Q: What is the starting design, and how does it sit on its target?

A: The target is a DUF4160 domain-containing protein from Blautia, and the binder is a 65-residue minibinder. No experiment backs what follows: the structures and the effects on binding all come from a model's predictions.

Target sequence: MMYPFMTLNDDTEITHSEMKPDGCVKVYIETPDEKHCFKHATCWLPDYKWEDIKGYSDIEKNYFDEFIHSVAHLIIELSQEGGFDNTSNISFKGDDSMPELSRFYGIIITMYFNDTQQHHKPHIHAFYGDYEAVIGIDGELLAGSIPSKQFRMVSGWMAVHEIELYEAWNNAVQSKHFEKIKPL

Starting design: SREEREARRIKRQIQYLIDGLEAMGMDPRVIAELRRMLREAPPSEYRELLRLASRIFIDEFNALR

The binder lays two helices, its first and third, on the target. From helix 1, Arg9 hydrogen-bonds to the target's His73, Gln13 and Leu17 rest on Ala159, Tyr16 on Gly139 and Ser155, and Glu22 forms a salt bridge with Arg152. From helix 3, Phe57 covers Gly156, Trp157 and Val160, Phe61 meets Phe104 and Trp157, and Leu64 touches Tyr105. This is the first parent sequence.

## S54A

Q: Ser54 sits in helix 3 of the binder. What happens when it becomes alanine?

A: The mutant is a far poorer predicted binder, and the parent sequence keeps Ser54. The serine has no steady contact with the target, yet with alanine the model can no longer place the binder with confidence. The contacts don't explain so large an effect.

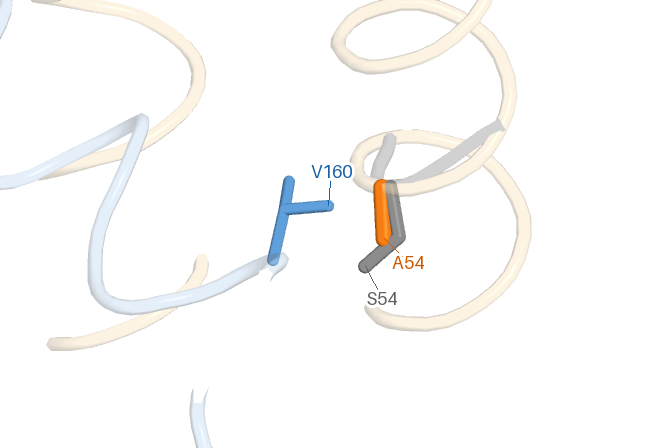
Close-up of S54A with the target's Val160; the old side chain is gray, the new one orange and the target blue. Throughout, dashed lines are the polar contacts of just the one model drawn; the description keeps to bonds found in a majority of the models.

## F61D

Q: Phe61 lies further along helix 3. What does aspartate do there?

A: It brings a large predicted loss, so Phe61 stays. The phenylalanine packs against the target's Phe104 and Trp157; with aspartate, no reliable placement is left. A likely reason is that a charged side chain suits this aromatic patch badly.

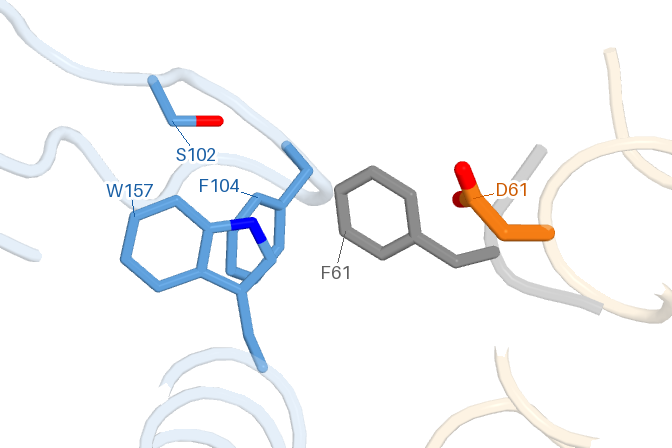
Close-up of F61D with the target's Ser102, Phe104 and Trp157.

## R2N/R9Q/F61N

Q: What if two helix 1 arginines and Phe61 all change to neutral, polar residues?

A: This mutant is much less likely to bind, by the model, and none of its changes is kept. Arg2 only grazes the target's Asp47 and Tyr48, Arg9 hydrogen-bonds to His73, and Phe61 packs on Phe104 and Trp157. The predicted placement becomes unreliable. The three changes can't be separated, though losing Phe61's greasy surface may well contribute.

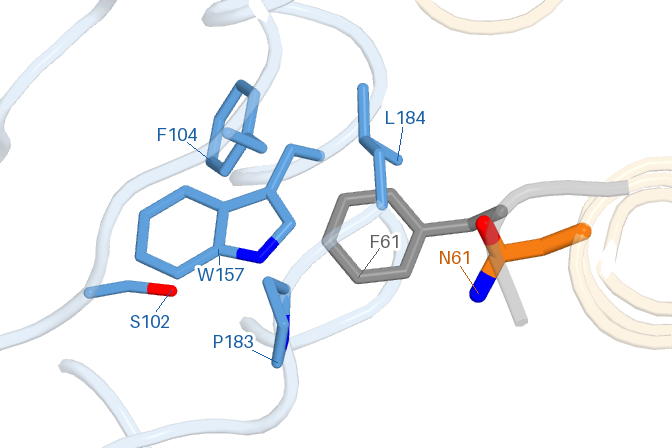
Close-up of F61N with the target's Ser102, Phe104, Trp157, Pro183 and Leu184.

## F61H

Q: Could histidine, a smaller and more polar ring, stand in for Phe61?

A: By the model, no: the predicted loss is again large, and the parent sequence is unchanged. The contacts at stake are the same, with the target's Phe104 and Trp157, and the model finds no dependable pose. Having a ring is apparently not enough; histidine's polarity may be the problem.

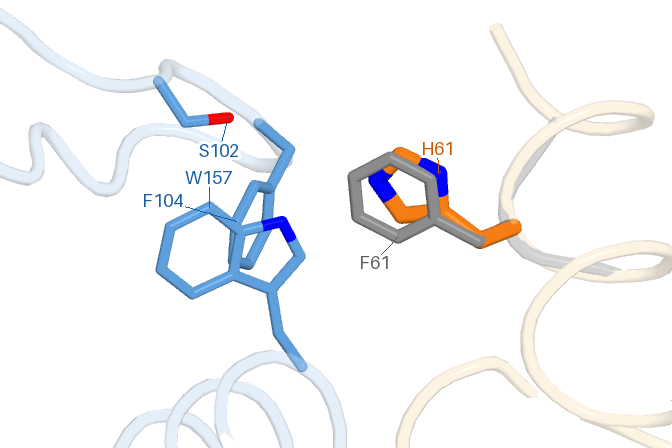
Close-up of F61H with the target's Ser102, Phe104 and Trp157.

## Y16N

Q: Tyr16 is in the middle of helix 1. What follows if it becomes asparagine?

A: The mutant ranks as a much poorer predicted binder, and Tyr16 remains. The tyrosine lies against the target's Gly139 and Ser155, and without it the modelled complex loses its confident arrangement. Asparagine is probably too small to cover the same surface.

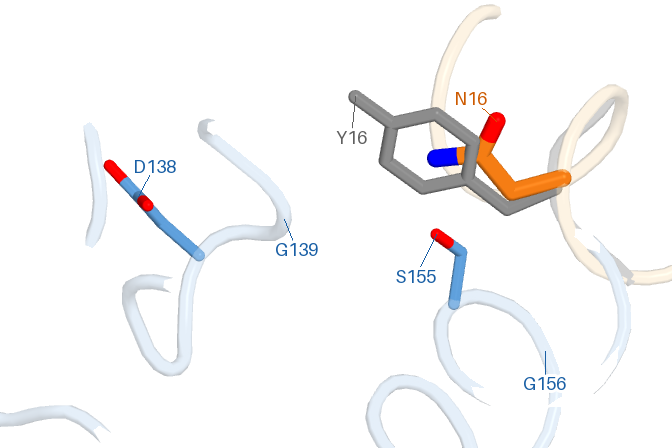
Close-up of Y16N with the target's Asp138, Gly139, Ser155 and Gly156.

## Q13K

Q: Gln13 is one helical turn before Tyr16. What does lysine do in its place?

A: It gives a predicted gain, and Q13K joins the parent sequence. Glutamine packs on the target's Ala159; lysine keeps that contact and adds a salt bridge with Glu162, while the whole pose shifts. The new pairing of opposite charges plausibly helps.

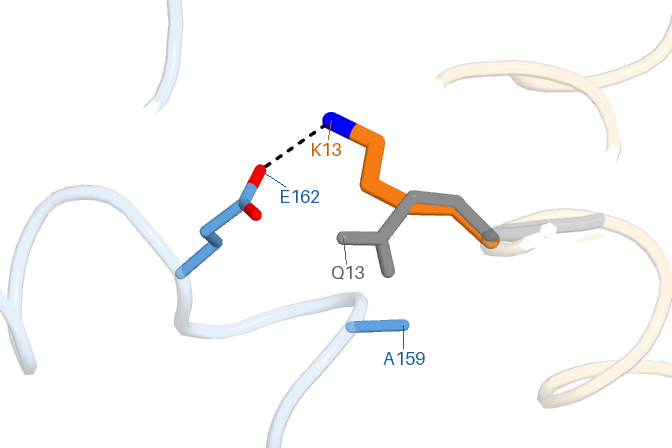
Close-up of Q13K with the target's Ala159 and Glu162.

## F61Y

Q: Tyrosine is phenylalanine plus one hydroxyl. Does position 61 accept it?

A: The model says it is far less likely to bind, so Phe61 is retained. In the current pose Phe61 touches the target's Phe104, Tyr105, Trp157, Pro183 and Leu184, and its backbone hydrogen-bonds to Tyr105. With tyrosine, confidence in the pose is gone. The added polar group may fit poorly among these mostly greasy neighbors.

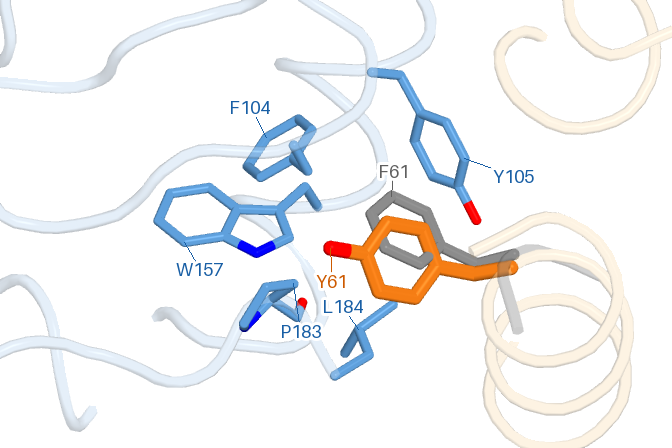
Close-up of F61Y with the target's Phe104, Tyr105, Trp157, Pro183 and Leu184.

## L50F

Q: Leu50, in helix 3, has no steady contact with the target. What does a larger phenylalanine do?

A: The mutant is a better predicted binder, and Phe50 is carried forward. The new ring only lightly touches the target's Ala159, while the binder's Arg65 now packs on Tyr105. Extra greasy surface may help, but such slim contacts explain the gain only in part.

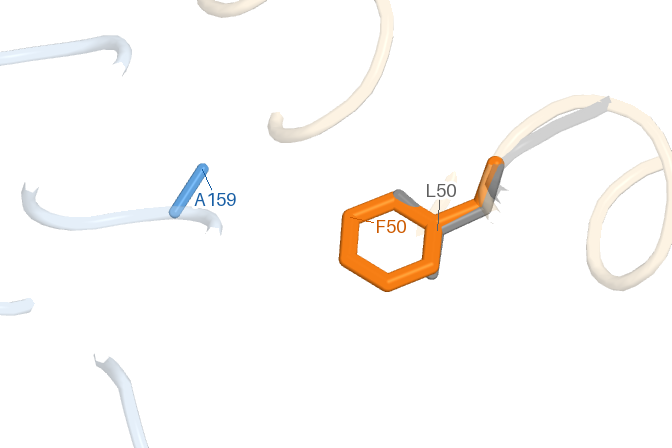
Close-up of L50F with the target's Ala159.

## E3D/K13H/G20D

Q: What do three changes along helix 1 do together, one of them at Lys13?

A: They bring a large predicted loss, and the parent sequence keeps all three original residues. Glu3 has no steady contact and Gly20 just brushes the target's Arg152, but Lys13 holds Ala159 and the salt bridge with Glu162. The model loses its confident pose. Histidine, usually less charged than lysine, might weaken that pairing, though the trio hides each share.

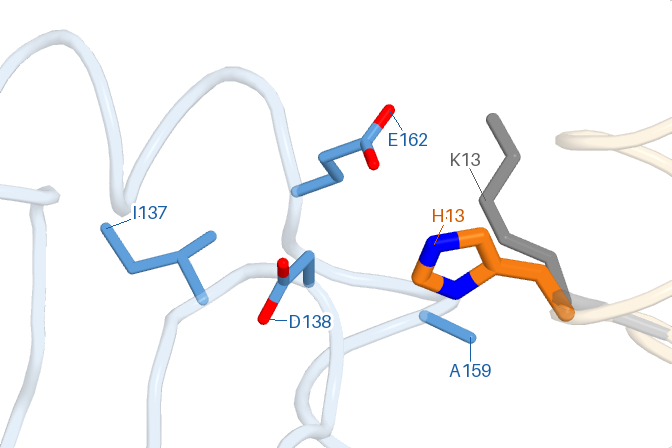
Close-up of K13H with the target's Ile137, Asp138, Ala159 and Glu162.

## Y16Q/M24D/R47N

Q: And if Tyr16 and Met24 in helix 1 turn polar or charged, along with Arg47 in helix 3?

A: This is a far poorer predicted binder, and nothing is adopted. Tyr16 rests on the target's Gly139 and Ser155 and its side chain hydrogen-bonds to the backbone of Asp138; Met24 packs on Met153; Arg47 has no steady contact. No trustworthy pose survives. Lost greasy surface at 16 and 24 is a plausible cause, but the changes aren't isolated.

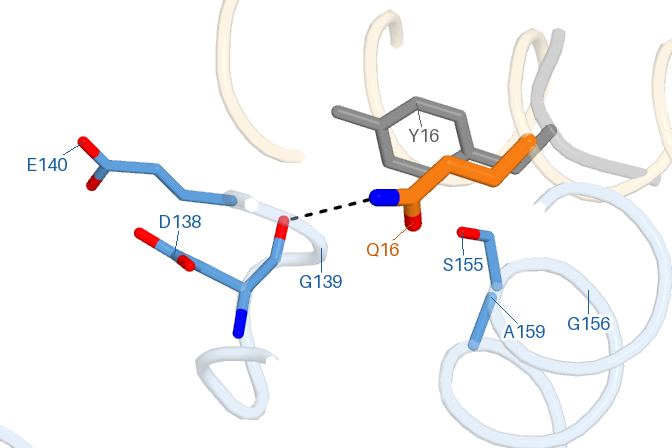
Close-up of Y16Q with the target's Asp138, Gly139, Glu140, Ser155, Gly156 and Ala159.

## F57N

Q: Phe57 is one turn before Phe61 in helix 3. Can asparagine replace it?

A: The predicted loss is large, and Phe57 stays. It packs on the target's Gly156, Trp157, Val160 and Leu184, whereas Asn57 holds nothing steadily. The pose shifts: Leu17, Ala23 and Met24 find new contacts, but Tyr16 leaves Gly139. A small polar side chain presumably can't replace the ring's greasy surface.

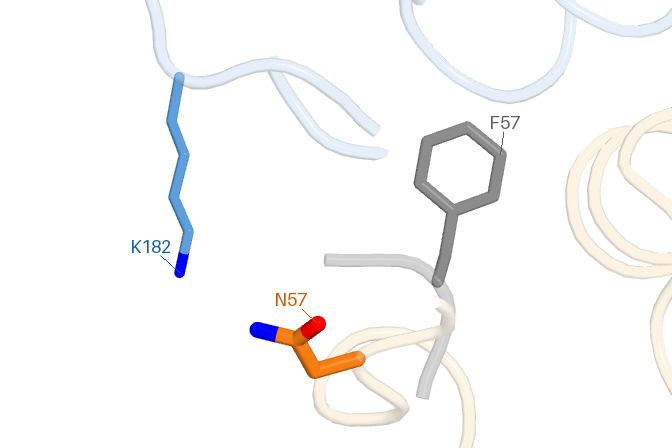
Close-up of F57N with the target's Lys182.

## R9K

Q: Arg9 is near the start of helix 1. Does swapping it for lysine, another positive residue, matter?

A: Hardly, by the model: predicted binding is about the same, and the parent sequence keeps Arg9. The arginine now only skims the target's Glu162, and the lysine only skims Asp10. With such light contact either way, there is probably little to gain or lose.

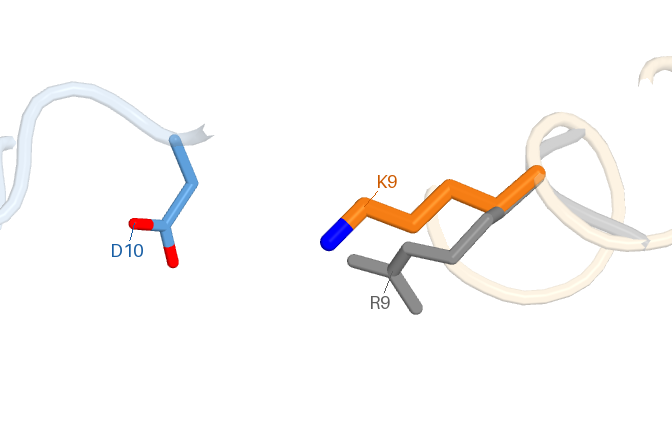
Close-up of R9K with the target's Asp10.

## R12E

Q: What if Arg12, also in helix 1, has its charge reversed to glutamate?

A: The mutant is level with the parent sequence in predicted binding, and Arg12 is kept. Arg12 makes only a faint contact with the target's Asp138, which Glu12 gives up. The binder's Arg9 then hydrogen-bonds to the backbone of Asp138, which may offset the change.

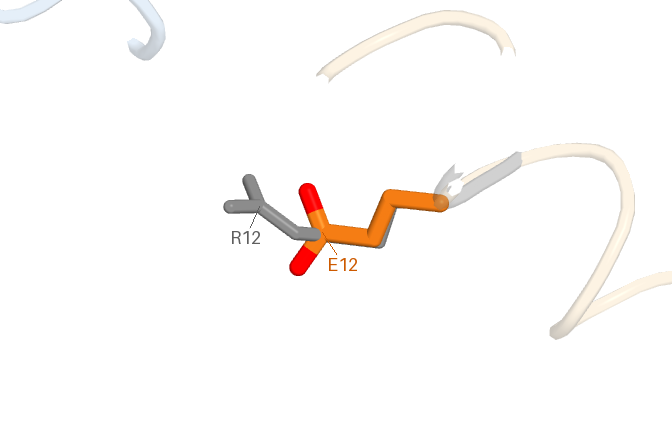
Close-up of R12E, with no target residue close enough to be drawn.

## R9Y/L17Y/A23E

Q: What do two tyrosines and a glutamate do together on helix 1?

A: They make binding much less likely, by the model, and all three are dropped. Arg9 is barely in contact with the target's Glu162, but Leu17 packs on Gly156 and Ala159, and Ala23 on Lys149 and Arg152. The confident pose disappears. Added bulk at 17 or 23 may crowd the interface, though no single change can be blamed.

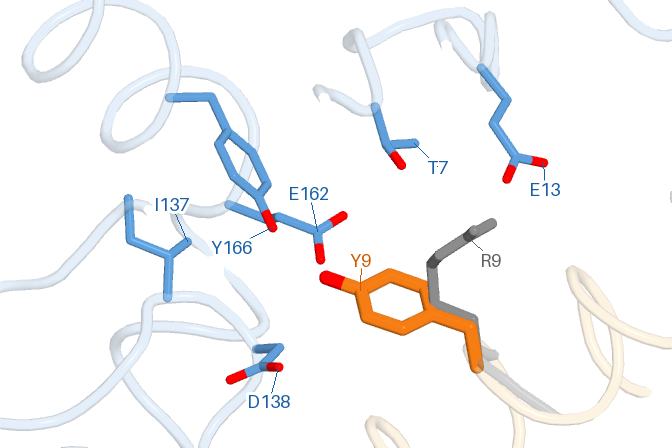
Close-up of R9Y with the target's Thr7, Glu13, Ile137, Asp138, Glu162 and Tyr166.

## R9V

Q: Does position 9 need a charge at all?

A: Seemingly not: with valine, predicted binding is about the same, and Arg9 stays in the parent sequence. Val9 lightly touches the target's His69, Ser70 and His73. Elsewhere Arg2 gains a salt bridge with Asp47 and Glu6 a hydrogen bond to Tyr48, while Lys13 no longer packs on Ala159. These shifts may roughly cancel.

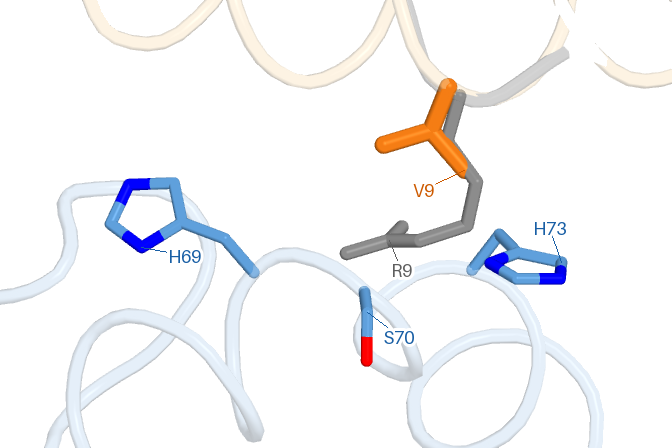
Close-up of R9V with the target's His69, Ser70 and His73.

## L17A/F61L/L64N

Q: What if Leu17 and Phe61 shrink to smaller greasy residues while Leu64 becomes polar?

A: This is a better predicted binder, and all three changes enter the parent sequence. Ala17 only brushes the target's Gly156 and Val160, and Leu61 keeps Phe104 and Tyr105 but gives up Trp157, Pro183 and Leu184. Asn64 still packs on Tyr105 and adds a hydrogen bond to it. The pose shifts, bringing Tyr16 onto Ala159 and Met24 onto Tyr105. That resettling may outweigh the lost contacts, but the credit can't be divided.

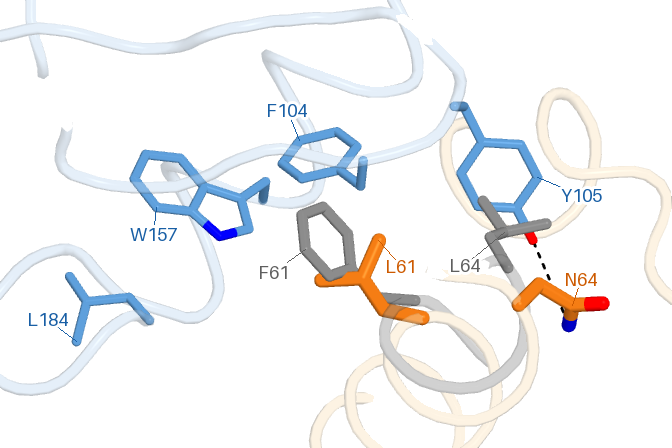
Close-up of F61L and L64N with the target's Phe104, Tyr105, Trp157 and Leu184.

## N64Q

Q: Would glutamine, one carbon longer, serve as well as Asn64?

A: About equally well, the model predicts, so Asn64 remains. Gln64 still packs on the target's Tyr105 but loses the hydrogen bond, and Arg65 loses its own to the backbone of Arg103. Those bonds apparently add little to the prediction.

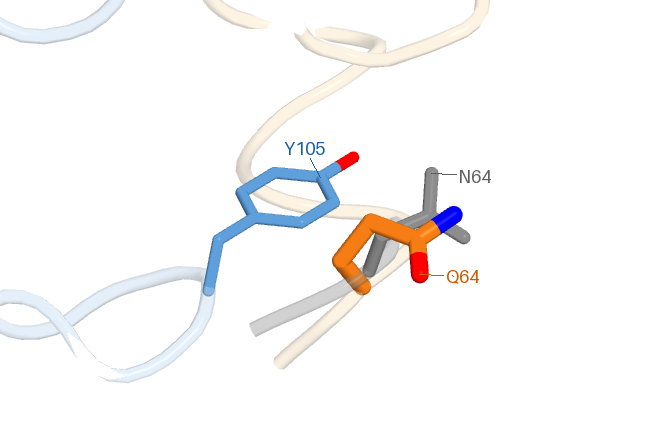
Close-up of N64Q with the target's Tyr105.

## E6L

Q: Glu6, early in helix 1, has no steady contact with the target. What does leucine change?

A: Next to nothing in predicted binding, and Glu6 is kept. The pose shifts, but Leu6 finds no steady contact either, which fits a position at the edge of the interface.

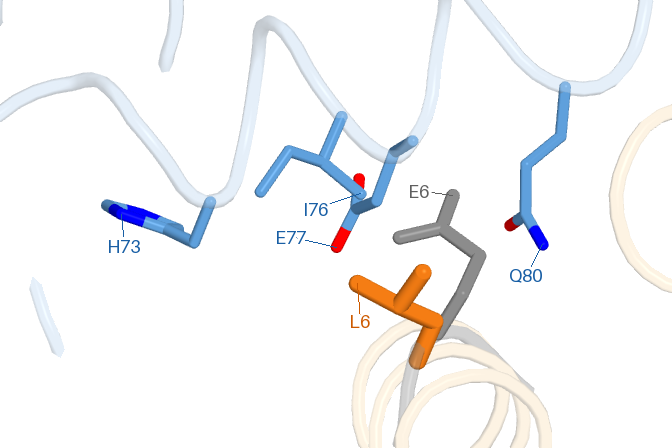
Close-up of E6L with the target's His73, Ile76, Glu77 and Gln80.

## The final design

Q: Which sequence comes out best?

A: It is the parent sequence carrying Q13K, L50F and L17A/F61L/L64N, a far better predicted binder than the starting design.

Final design: SREEREARRIKRKIQYAIDGLEAMGMDPRVIAELRRMLREAPPSEYRELFRLASRIFIDELNANR

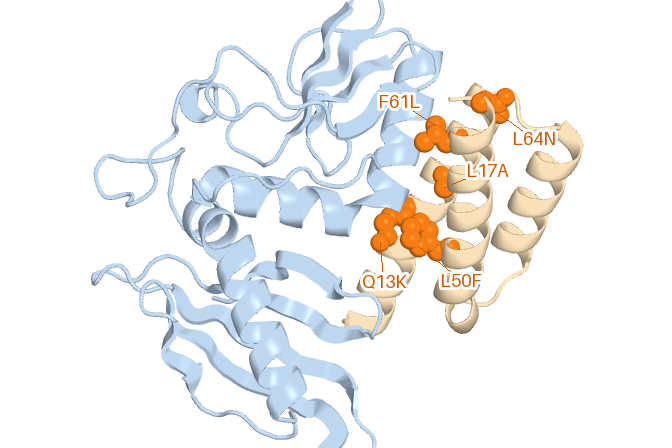
The whole final complex, with the target pale blue, the binder pale orange and the side chains that differ from the start as orange spheres.

## What this target wants

Q: What do the predictions favor in a binder for this target?

A: They favor a greasy core from helix 3. Position 57 wants phenylalanine against the target's Gly156, Trp157 and Val160; asparagine there costs a lot. Position 61 wants a purely greasy side chain near Phe104 and Tyr105: phenylalanine works and leucine does in combination, while aspartate, histidine and tyrosine each fail alone. Phenylalanine at 50 helps modestly. Serine at 54 should stay, though the reason is unclear.

On helix 1, position 16 wants tyrosine, and position 13 a lysine to pair with Glu162. Small or greasy residues suit 17, 23 and 24; bulkier or charged ones there appear only in failed combinations, so that advice is tentative. At 64, near Tyr105, asparagine and glutamine do about equally well.

Positions 6, 9 and 12 tolerate the single changes tried, so they are poor places to seek large gains. Above all, the predictions advise against putting polar or charged groups into the greasy patch around Phe104 and Trp157.